Scientist: Which two proteins are we discussing?

Colleague: The target is a ferredoxin family protein from Candidatus Hydrogenedentes, and the binder is a nanobody, a single antibody domain that binds mainly through three loops, CDR1 to CDR3.

Target sequence: MAKVSAPSRDGLKGTVAAILIDSGRCKGCGLCVESCPRNLIGMSDSLNAGGYHPACLRESAGCTGCAQCAMVCPDVAIEVVRGEAGDQLWK
Starting binder sequence: QVQLQESGGGLVEAGGSLRLSCLGSGLFGSLLLNGWFRQAPGKEREFVASIWTRGSSTNYADSVKGRFTISRDNAKNTVYLQMSSLKPEDTAVYYCAGMDSFRREVWGQGTQVTVSS

In silico complex, binder last:
């Protein structure tokens, strides 16, 4: 299931934006690559367990959290992450 | 693929300062998060500090707040840990870490920091 929020008129509400990609769900359709307005997403050279090249974030510093990629993903593989929970992601 | 290499460890007197560096290679810019961890002899590895690549938001373990500062220089593909007011209990192997968009972790080999009394 896609976890998305619409971008606000103020742009980057919240302090941090990034995407997480469930490589096991991704079947490599490439729609997210085309949808990213900052061109931050590419396809991995490695195969996942399903035999697909999943999408991957090539450059994280430009991500605005706009969620265009998550909204178009037919595999529900993309989560937009906001907030300051960096240590919790490692837990 | 990303590789991380720590440097800057060594012996320092209590109350002193030391700056650790973590040089990233490969697809370093694809990491969404970097951090430092440490492992003292006979103890489990523990979180020290983290920094988000976007926006430079930081988090610290309570034991190091006010004494350690994490930073990142994107032009140099380097993450730093500035340590000050060092104590003997800060003695440990310090590890640089990163996380990519798949939640996969990458780790350096570690650098020894020894704080003498």
């Amino acid at each position: 299931m896609a976890k998305v929020s619409a971008p606000s008129r103020d742009g980057l509400k919240g302090t941090v934006a990034a995407i997480l990609i469930d490589s096991g769900r991704c079947k490599g359709c490439g729609l997210c690559v085309e949808s990213c307005p900052r061109n931050l997403i590419g396809m991995s050279d490695s195969l996942n367990a399903g035999g697909y090249h999943p999408a991957c974030l090539r450059e994280s510093a430009g991500c605005t959290g706009c969620a265009q990629c998550a909204m178009v993903c037919p595999d529900v593989a993309i989560e937009v992450v906001r907030g300051e929970a960096g240590d919790q992601l490692w837990k | 693929q990303v590789q991380l290499q720590e440097s800057g460890g060594g012996l320092v007197e209590a109350g002193g300062s030391l700056r650790l560096s973590c040089l990233g290679s490969g697809l370093f810019g694809s990491l969404l998060l970097n951090g430092w961890f440490r492992q003292a002899p006979g103890k489990e590895r523990e979180f020290v500090a983290s920094i988000w690549t976007r926006g430079s938001s930081t988090n610290y373990a309570d034991s190091v707040k006010g004494r350690f500062t994490i930073s990142r220089d994107n032009a140099k593909n380097t993450v730093y840990l500035q340590m000050s007011s060092l104590k003997p209990e800060d003695t440990a192997v310090y590890y640089c870490a990163g996380m990519d968009s798949f939640r996969r972790e990458v780790w350096g080999q570690g650098t020894q920091v020894t704080v003498s009394s």

Colleague: Residues are numbered sequentially along each chain, not by an antibody scheme. Nothing here has been tested at the bench: the structures, and every effect on binding, come from a model's predictions.

Scientist: Where does the starting binder sit?

Colleague: In the model, CDR2's Trp52 lies on the target's Val16, Ala18, Val81, Gly86 and Leu89. CDR3's Phe102 reaches the target's Ile21, Ser23 and Pro54 to Cys56, while Leu33 and Met99 cover its Leu89 and Trp90. CDR1 adds backbone hydrogen bonds to the target's Arg58 and Ser60. The surface is mostly nonpolar, with acidic Glu84 and Asp87 at one edge. This starting binder is the first template.

Scientist: The first variant has two swaps: phenylalanine in place of Trp52 and tyrosine in place of Phe102. How does it fare?

Colleague: Predicted binding is stronger, so it becomes the template. Phe52 still covers the target's Val16, Ala18, Val81 and Gly86, adding Ala17 but losing Leu89. Tyr102 keeps most of Phe102's packing, gives up Pro54, and gains a hydrogen bond to the backbone of the target's Ala55. That bond probably helps, since tyrosine adds a polar group to the same ring, but the two swaps can't be separated.

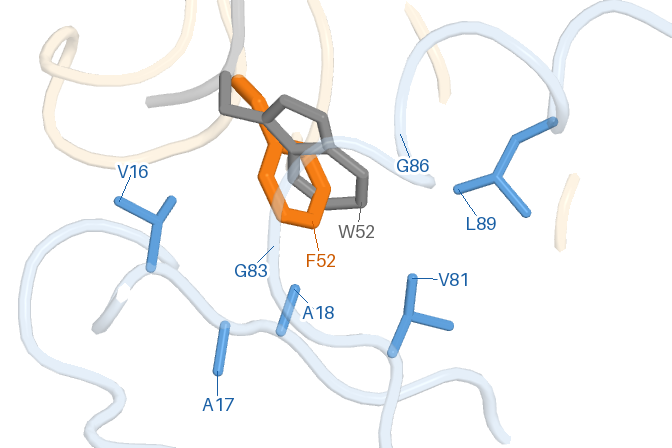
Close-up of phenylalanine (orange) in place of Trp52 (gray), with the target's Val16, Ala17, Ala18, Val81, Gly83, Gly86 and Leu89 in blue. Here and below, any dashes link polar atoms that lie close in one sampled model; the discussion ignores those that don't recur across predictions.

Scientist: Next, a single swap in CDR3: glutamine in place of Ser101.

Colleague: It is computed to be strongly unfavorable, and the template stays. Ser101 pairs backbone to backbone with the target's Ile21, packs on Ile21 and Leu57, and hydrogen-bonds to Leu57's backbone. With glutamine, the model finds no placement it trusts, so there are no new contacts to read. Glutamine is much longer than serine, and this snug spot may not have room for it.

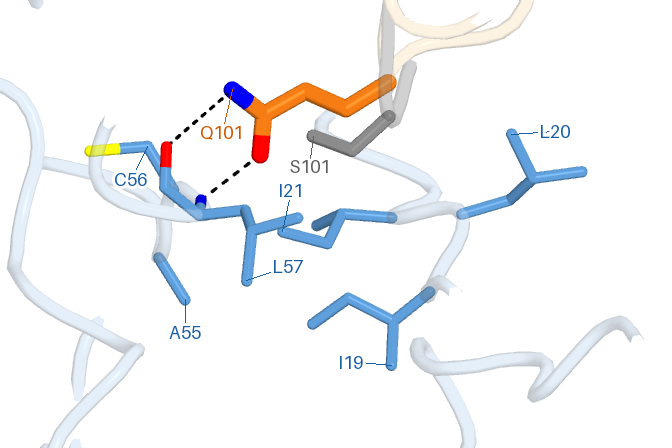
Close-up of glutamine in place of Ser101, with the target's Ile19, Leu20, Ile21, Ala55, Cys56 and Leu57.

Scientist: What about lysine in place of Tyr102, together with proline in place of Arg103?

Colleague: Predicted binding is much weaker, and the template is kept. Tyr102 packs on the target's Ile21, Ser23, Ala55 and Cys56, and Arg103 lies on its Leu20. The variant has no reliable predicted pose. Lysine brings a charge and no ring to a largely nonpolar patch, a likely handicap, though proline may share the blame.

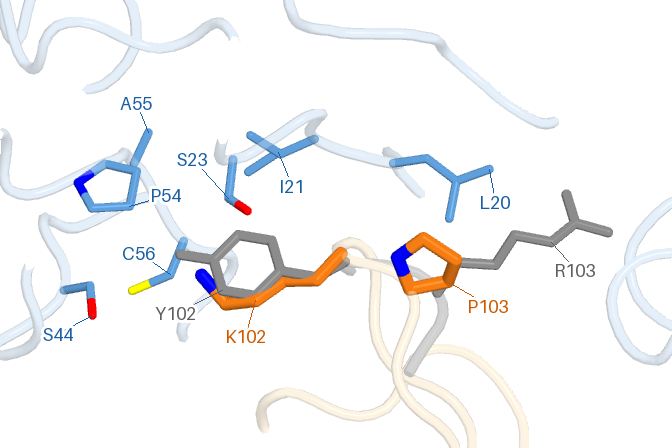
Close-up of lysine in place of Tyr102 and proline in place of Arg103, laid onto the earlier design's pose, with the target's Leu20, Ile21, Ser23, Ser44, Pro54, Ala55 and Cys56.

Scientist: Now threonine in place of Leu32 in CDR1, with phenylalanine in place of Ser101.

Colleague: This pair is predicted to weaken binding greatly, so the template doesn't change. Leu32 only grazes the target, near Ala18 to Leu20, Ser60 and Leu89, whereas Ser101 is closely engaged with Ile21 and Leu57. The model can't place the variant with confidence. Phenylalanine's bulk at 101 is a plausible cause, as glutamine was also too much there, but the threonine can't be cleared.

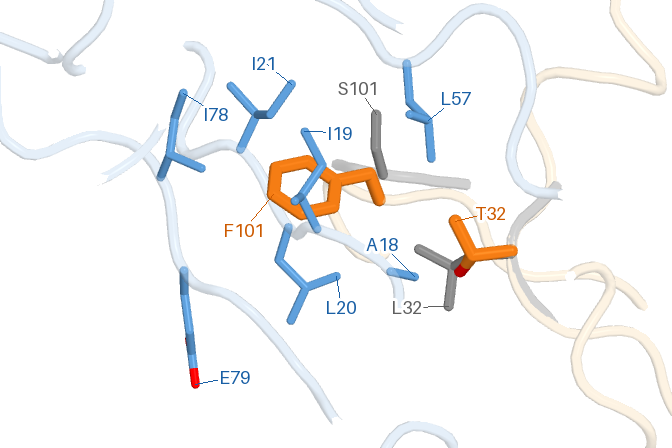
Close-up of phenylalanine in place of Ser101 and threonine in place of Leu32, laid onto the earlier design's pose, with the target's Ala18, Ile19, Leu20, Ile21, Leu57, Ile78 and Glu79.

Scientist: Suppose position 101 takes threonine in place of Ser101, and CDR2 takes alanine in place of Arg54?

Colleague: Predicted binding is improved, and this variant is the new template. Thr101 keeps the backbone pairing with the target's Ile21 and the packing on Ile21 and Leu57, and its side chain now hydrogen-bonds to the backbone of Ile19 instead of Leu57. Ala54 still touches Ala61 and adds Cys63. Some contacts go, including Gly29's hydrogen bond to Ser60. Threonine is only slightly larger than serine and keeps the hydroxyl, which may be why it is tolerated; how much each swap contributes is unknown.

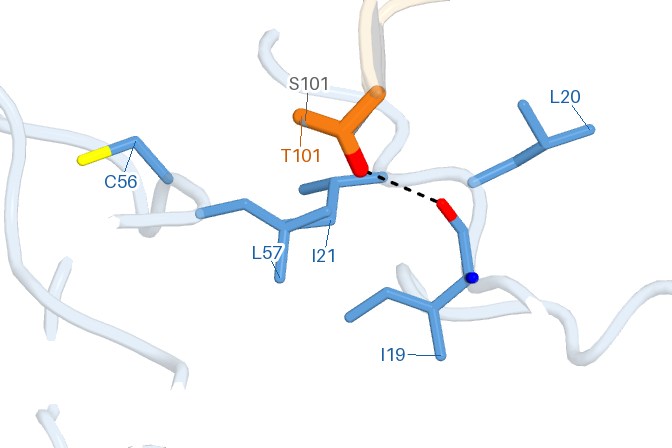
Close-up of threonine in place of Ser101, with the target's Ile19, Leu20, Ile21, Cys56 and Leu57.

Scientist: The following variant puts phenylalanine in place of Leu31 and glutamate in place of Phe52.

Colleague: It is computed to be highly unfavorable; the template stands. Leu31 contributes a backbone hydrogen bond to the target's Ser60, while Phe52 covers Val16, Ala18, Gly83, Gly86 and Leu89. No dependable pose emerges for the variant. A negative charge in place of a ring on that nonpolar surface is probably costly, although the CDR1 swap came along with it.

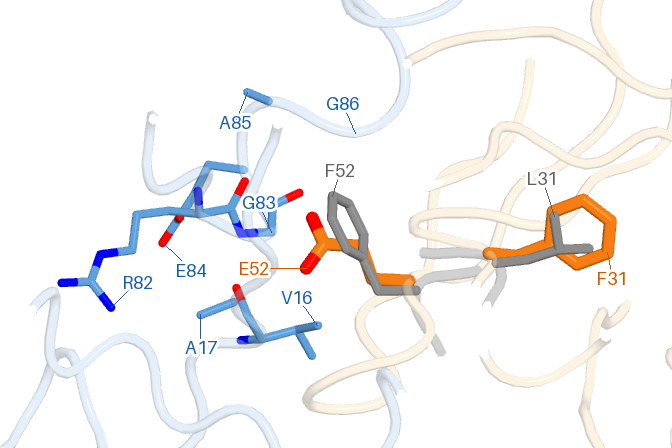
Close-up of glutamate in place of Phe52 and phenylalanine in place of Leu31, laid onto the earlier design's pose, with the target's Val16, Ala17, Arg82, Gly83, Glu84, Ala85 and Gly86.

Scientist: And tryptophan in place of Phe52, with leucine in place of Ala54?

Colleague: Predicted binding is weaker, though not drastically, so the template remains. Trp52 keeps the target's Val16, Ala18 and Gly86 but loses Gly83 and Leu89. Leu54 touches Ser60 and Ala61, no longer Cys63. Nearby, Ser30 loses its packing on Leu57 and its backbone hydrogen bond to Ser60. The larger side chains may fit less neatly here, but the pair can't be split.

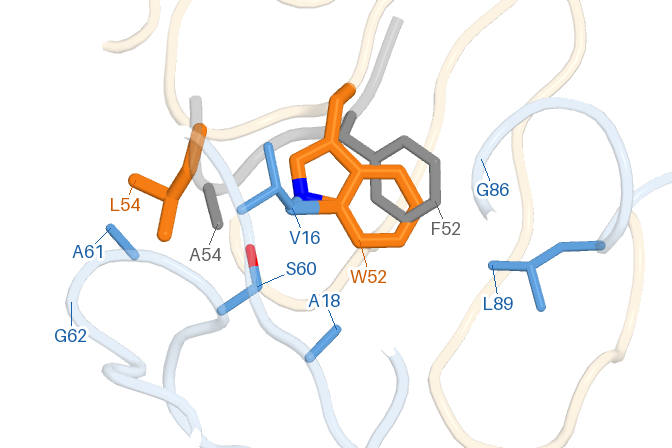
Close-up of tryptophan in place of Phe52 and leucine in place of Ala54, with the target's Val16, Ala18, Ser60, Ala61, Gly62, Gly86 and Leu89.

Scientist: Back to CDR1: tyrosine in place of Leu32 and proline in place of Gly35.

Colleague: Predicted binding is far weaker, and the template is unchanged. Leu32 packs on the target's Ala18 and Leu20; Gly35 merely comes near Trp90. The model offers no pose worth trusting. Proline stiffens a chain, so it may disturb the loop, but the contacts don't show which swap does the harm.

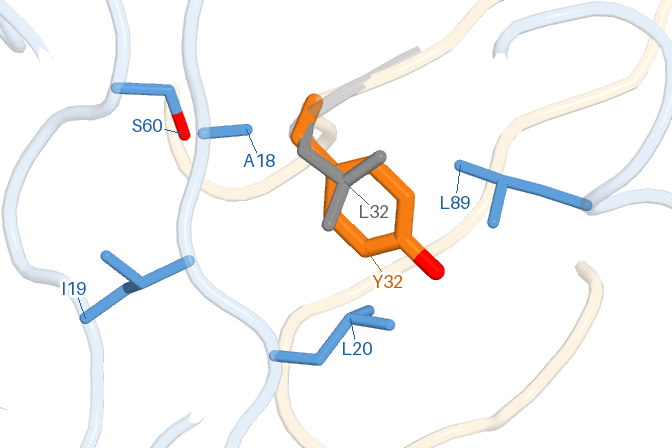
Close-up of tyrosine in place of Leu32, laid onto the earlier design's pose, with the target's Ala18, Ile19, Leu20, Ser60 and Leu89.

Scientist: Here is a swap on its own: aspartate in place of Arg103.

Colleague: It is predicted to weaken binding severely, so the template holds. Arg103 packs on the target's Leu89 and its side chain hydrogen-bonds to that residue's backbone. With aspartate, the binder has no convincing placement. Aspartate is shorter and carries the opposite charge, so it probably can't replace that reach. As nothing else changed, the loss belongs to this swap.

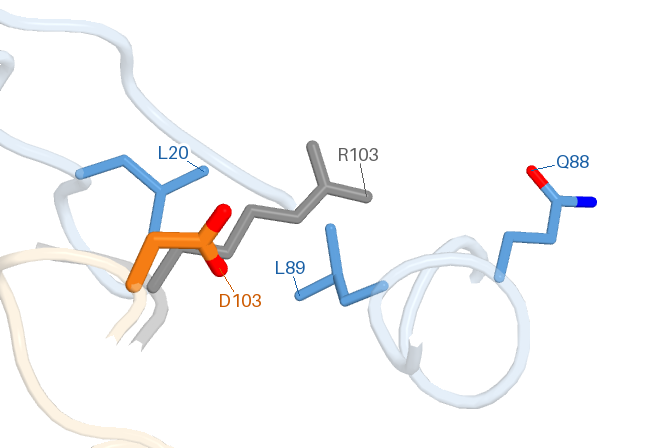
Close-up of aspartate in place of Arg103, laid onto the earlier design's pose, with the target's Leu20, Gln88 and Leu89.

Scientist: What do threonine in place of Phe52 and histidine in place of Ala54 do?

Colleague: The pair is computed to be very unfavorable, and the template carries on. Phe52 spans the target's Val16, Ala18, Gly83, Gly86 and Leu89, and Ala54 sits on Ala61 and Cys63. The variant's pose is too uncertain to interpret. Threonine is small and has no ring, so it likely leaves much of that surface uncovered; histidine's share is unknown.

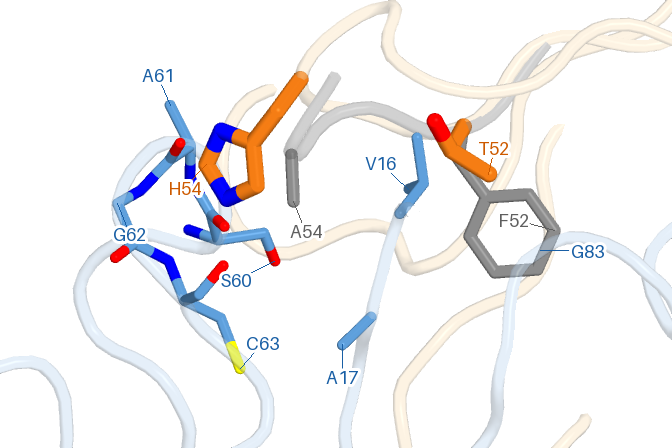
Close-up of histidine in place of Ala54 and threonine in place of Phe52, laid onto the earlier design's pose, with the target's Val16, Ala17, Ser60, Ala61, Gly62, Cys63 and Gly83.

Scientist: Then isoleucine in place of Asn34, with glycine in place of Tyr102?

Colleague: Predicted binding is sharply reduced, and the template is retained. Asn34 has only a glancing contact with the target's Trp90. Tyr102 does more, packing on Ile21, Ser23 and Cys56 and hydrogen-bonding to Ala55's backbone. The model can't settle the variant on the site. Glycine has no side chain to do Tyr102's work, the likelier cause, though the isoleucine isn't ruled out.

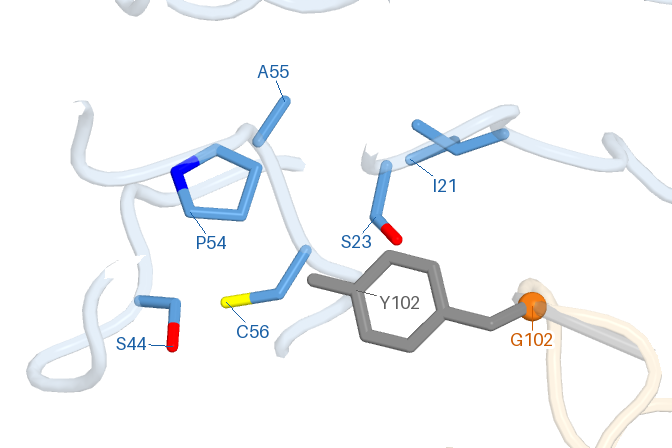
Close-up of glycine in place of Tyr102, laid onto the earlier design's pose, with the target's Ile21, Ser23, Ser44, Pro54, Ala55 and Cys56.

Scientist: Another CDR1 pair: aspartate in place of Ser30 and isoleucine in place of Leu33.

Colleague: This one is computed to be unfavorable, by a moderate margin, so the template stays put. Ile33 keeps the target's Leu89 and Trp90 and even adds Gly86. Asp30, however, has no lasting contact, where Ser30 packed on Leu57 and made a backbone hydrogen bond to Ser60. Gly29's bond to Ser60 also disappears. A charged side chain has little to gain beside Leu57, which may explain part of the loss, despite new hydrogen bonds from Ser57 and Asn59.

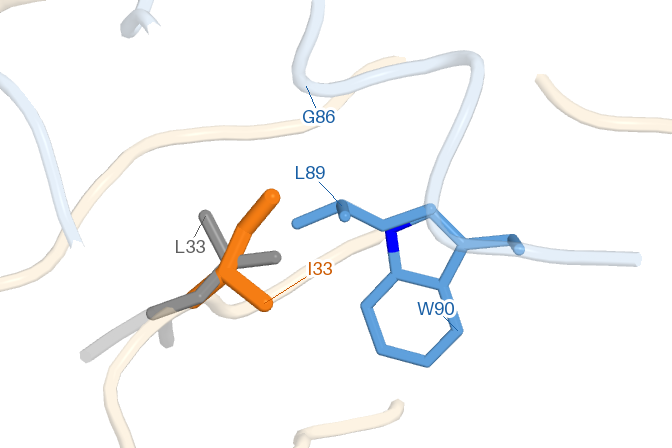
Close-up of isoleucine in place of Leu33, with the target's Gly86, Leu89 and Trp90.

Scientist: In CDR2, how about asparagine in place of Gly55 and arginine in place of Ser57?

Colleague: The variant is predicted to strengthen binding, and it becomes the template. Gly55 hardly met the target's Val16; Asn55 hydrogen-bonds to the backbones of Gly14 and Val16. Ser57 packed on Val16, while Arg57 forms a salt bridge with Asp87. In exchange, Phe52 shifts, losing Val16 and Ala18 and gaining Ala17. The new polar contacts plausibly outweigh that, but the credit can't be divided.

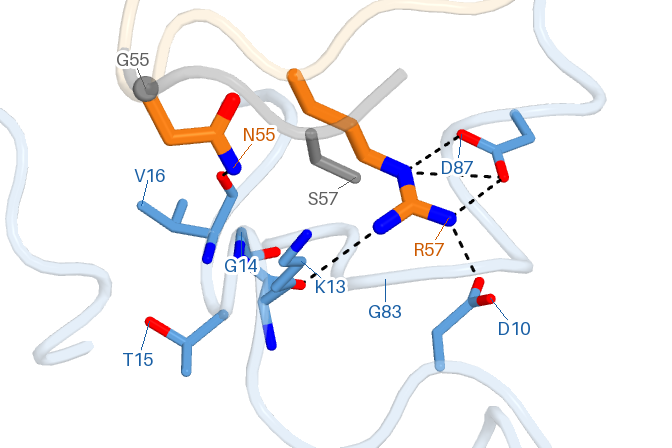
Close-up of arginine in place of Ser57 and asparagine in place of Gly55, with the target's Asp10, Lys13, Gly14, Thr15, Val16, Gly83 and Asp87.

Scientist: Phenylalanine in place of Leu31 returns, now with aspartate in place of Gly35.

Colleague: Predicted binding is much reduced, and the template isn't replaced. Leu31 has its backbone hydrogen bond to the target's Ser60, and Gly35 lies close to Trp90 without really engaging it. Again the model has no firm pose. Aspartate puts a charge near an aromatic residue, which may not suit it, but the contacts don't identify the culprit.

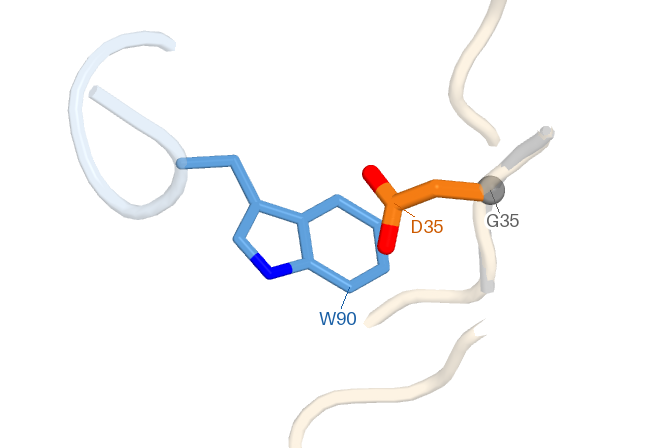
Close-up of aspartate in place of Gly35, laid onto the earlier design's pose, with the target's Trp90.

Scientist: Next, isoleucine in place of Arg103 and glutamine in place of Glu105.

Colleague: It is predicted to weaken binding by a wide margin; the template survives. Arg103 packs on the target's Leu20, and Glu105 hydrogen-bonds to Trp90. The variant can't be placed reliably. Isoleucine is nonpolar but shorter than arginine and uncharged, so grease alone may not be enough at 103. Glutamine's part remains open.

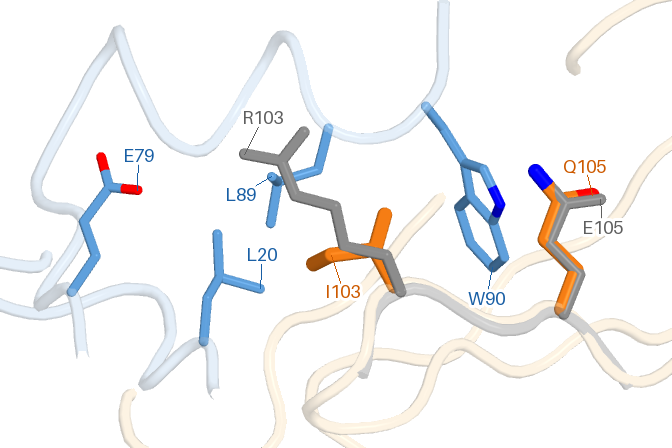
Close-up of isoleucine in place of Arg103 and glutamine in place of Glu105, laid onto the earlier design's pose, with the target's Leu20, Glu79, Leu89 and Trp90.

Scientist: Now a lone swap that removes the salt bridge: valine in place of Arg57.

Colleague: It is computed to be favorable, and the variant becomes the template. Val57 gives up the bond to the target's Asp87 and packs on Leu12, Lys13 and Gly83 instead. Leu33 regains Gly86 and Leu89, and Phe47 touches Asp87, though Asn55 loses its hydrogen bond to Val16's backbone. Nonpolar packing, on Leu12 especially, seems worth more here than the charge pair. This gain does belong to the one swap.

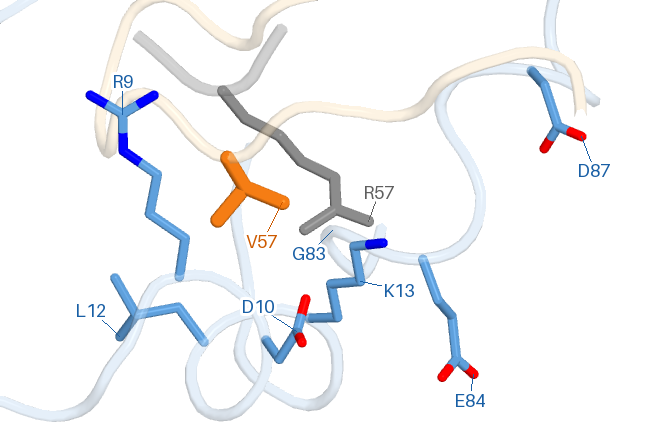
Close-up of valine in place of Arg57, with the target's Arg9, Asp10, Leu12, Lys13, Gly83, Glu84 and Asp87.

Scientist: And phenylalanine in place of Thr58, with valine in place of Tyr102?

Colleague: Predicted binding is drastically weaker, so the template is untouched. Thr58 only skims the target's Arg9 and Lys13; Tyr102 packs on Ile21, Ser23, Ala55 and Cys56 and hydrogen-bonds to Ala55's backbone. No trustworthy pose comes out. Valine is nonpolar but lacks the ring, as lysine and glycine did, which probably matters most, though Phe58 may add to the trouble.

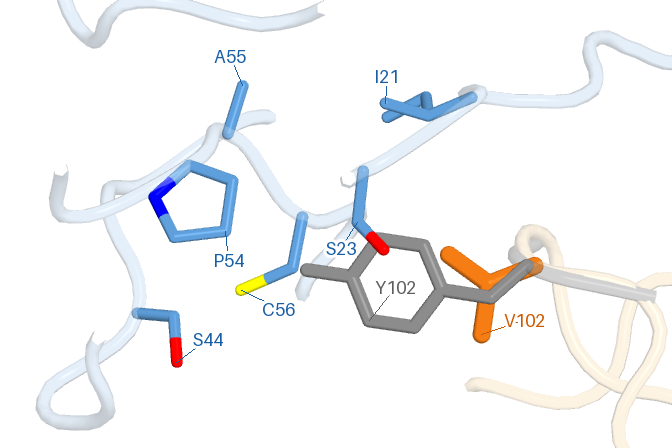
Close-up of valine in place of Tyr102, with the target's Ile21, Ser23, Ser44, Pro54, Ala55 and Cys56.

Scientist: What about leucine in place of Phe52, with isoleucine in place of Ser56?

Colleague: The pair is computed to be strongly unfavorable, and the template is kept. Phe52 covers the target's Ala17, Ala18, Val81, Gly83, Gly86 and Leu89; Leu52 holds only Val16. Ile56 finds no lasting partner, and Ser56 had little beyond a brush with Arg9. Ser50 also loses its hydrogen bond to Gly86's backbone. Leucine is nonpolar but lacks the flat ring, which probably explains much of the lost coverage.

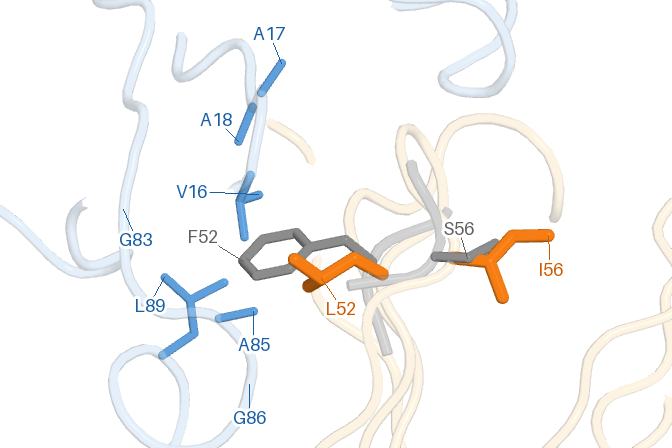
Close-up of leucine in place of Phe52 and isoleucine in place of Ser56, with the target's Val16, Ala17, Ala18, Gly83, Ala85, Gly86 and Leu89.

Scientist: So which design ends up best overall?

Colleague: The one with valine at 57. It differs from the start by Phe52, Ala54, Asn55, Val57, Thr101 and Tyr102, and its predicted binding is far stronger than the starting binder's.

Final binder sequence: QVQLQESGGGLVEAGGSLRLSCLGSGLFGSLLLNGWFRQAPGKEREFVASIFTANSVTNYADSVKGRFTISRDNAKNTVYLQMSSLKPEDTAVYYCAGMDTYRREVWGQGTQVTVSS

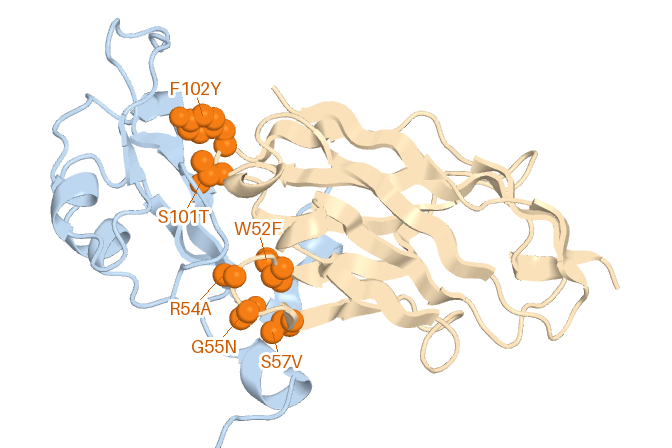
The whole final complex, with the target in pale blue, the binder in pale orange and the side chains that differ from the start as orange spheres.

Scientist: What does this target want from a binder?

Colleague: The predictions favor an aromatic side chain at two positions. At 52, phenylalanine lies across the target's Ala17, Ala18, Val81, Gly83, Gly86 and Leu89; tryptophan looks somewhat worse, and glutamate, threonine and leucine much worse, though every one of those swaps had a partner. At 102, tyrosine packs around Ile21 and Ala55 to Cys56, and each variant without a ring there fares badly, again always in a pair.

Scientist: And the rest of CDR3?

Colleague: Position 101 favors a small side chain with a hydroxyl, serine or threonine, beside Ile21 and Leu57. Glutamine fails alone, and phenylalanine fails in a pair. Keep arginine at 103, where it reaches Leu20 and Leu89: aspartate alone is very costly, and proline and isoleucine do no better in pairs.

Scientist: What about the edges?

Colleague: Valine at 57 is the clearest gain, favoring nonpolar contact with Leu12 and Lys13 over a salt bridge to Asp87. Asparagine at 55 and alanine at 54 sit in improved variants, but neither is proven alone. In CDR1, leave leucine at 31 and 32 and glycine at 35, since every variant that changes them is predicted to be much weaker, and avoid aspartate at 30, with the caution that all of those came in pairs.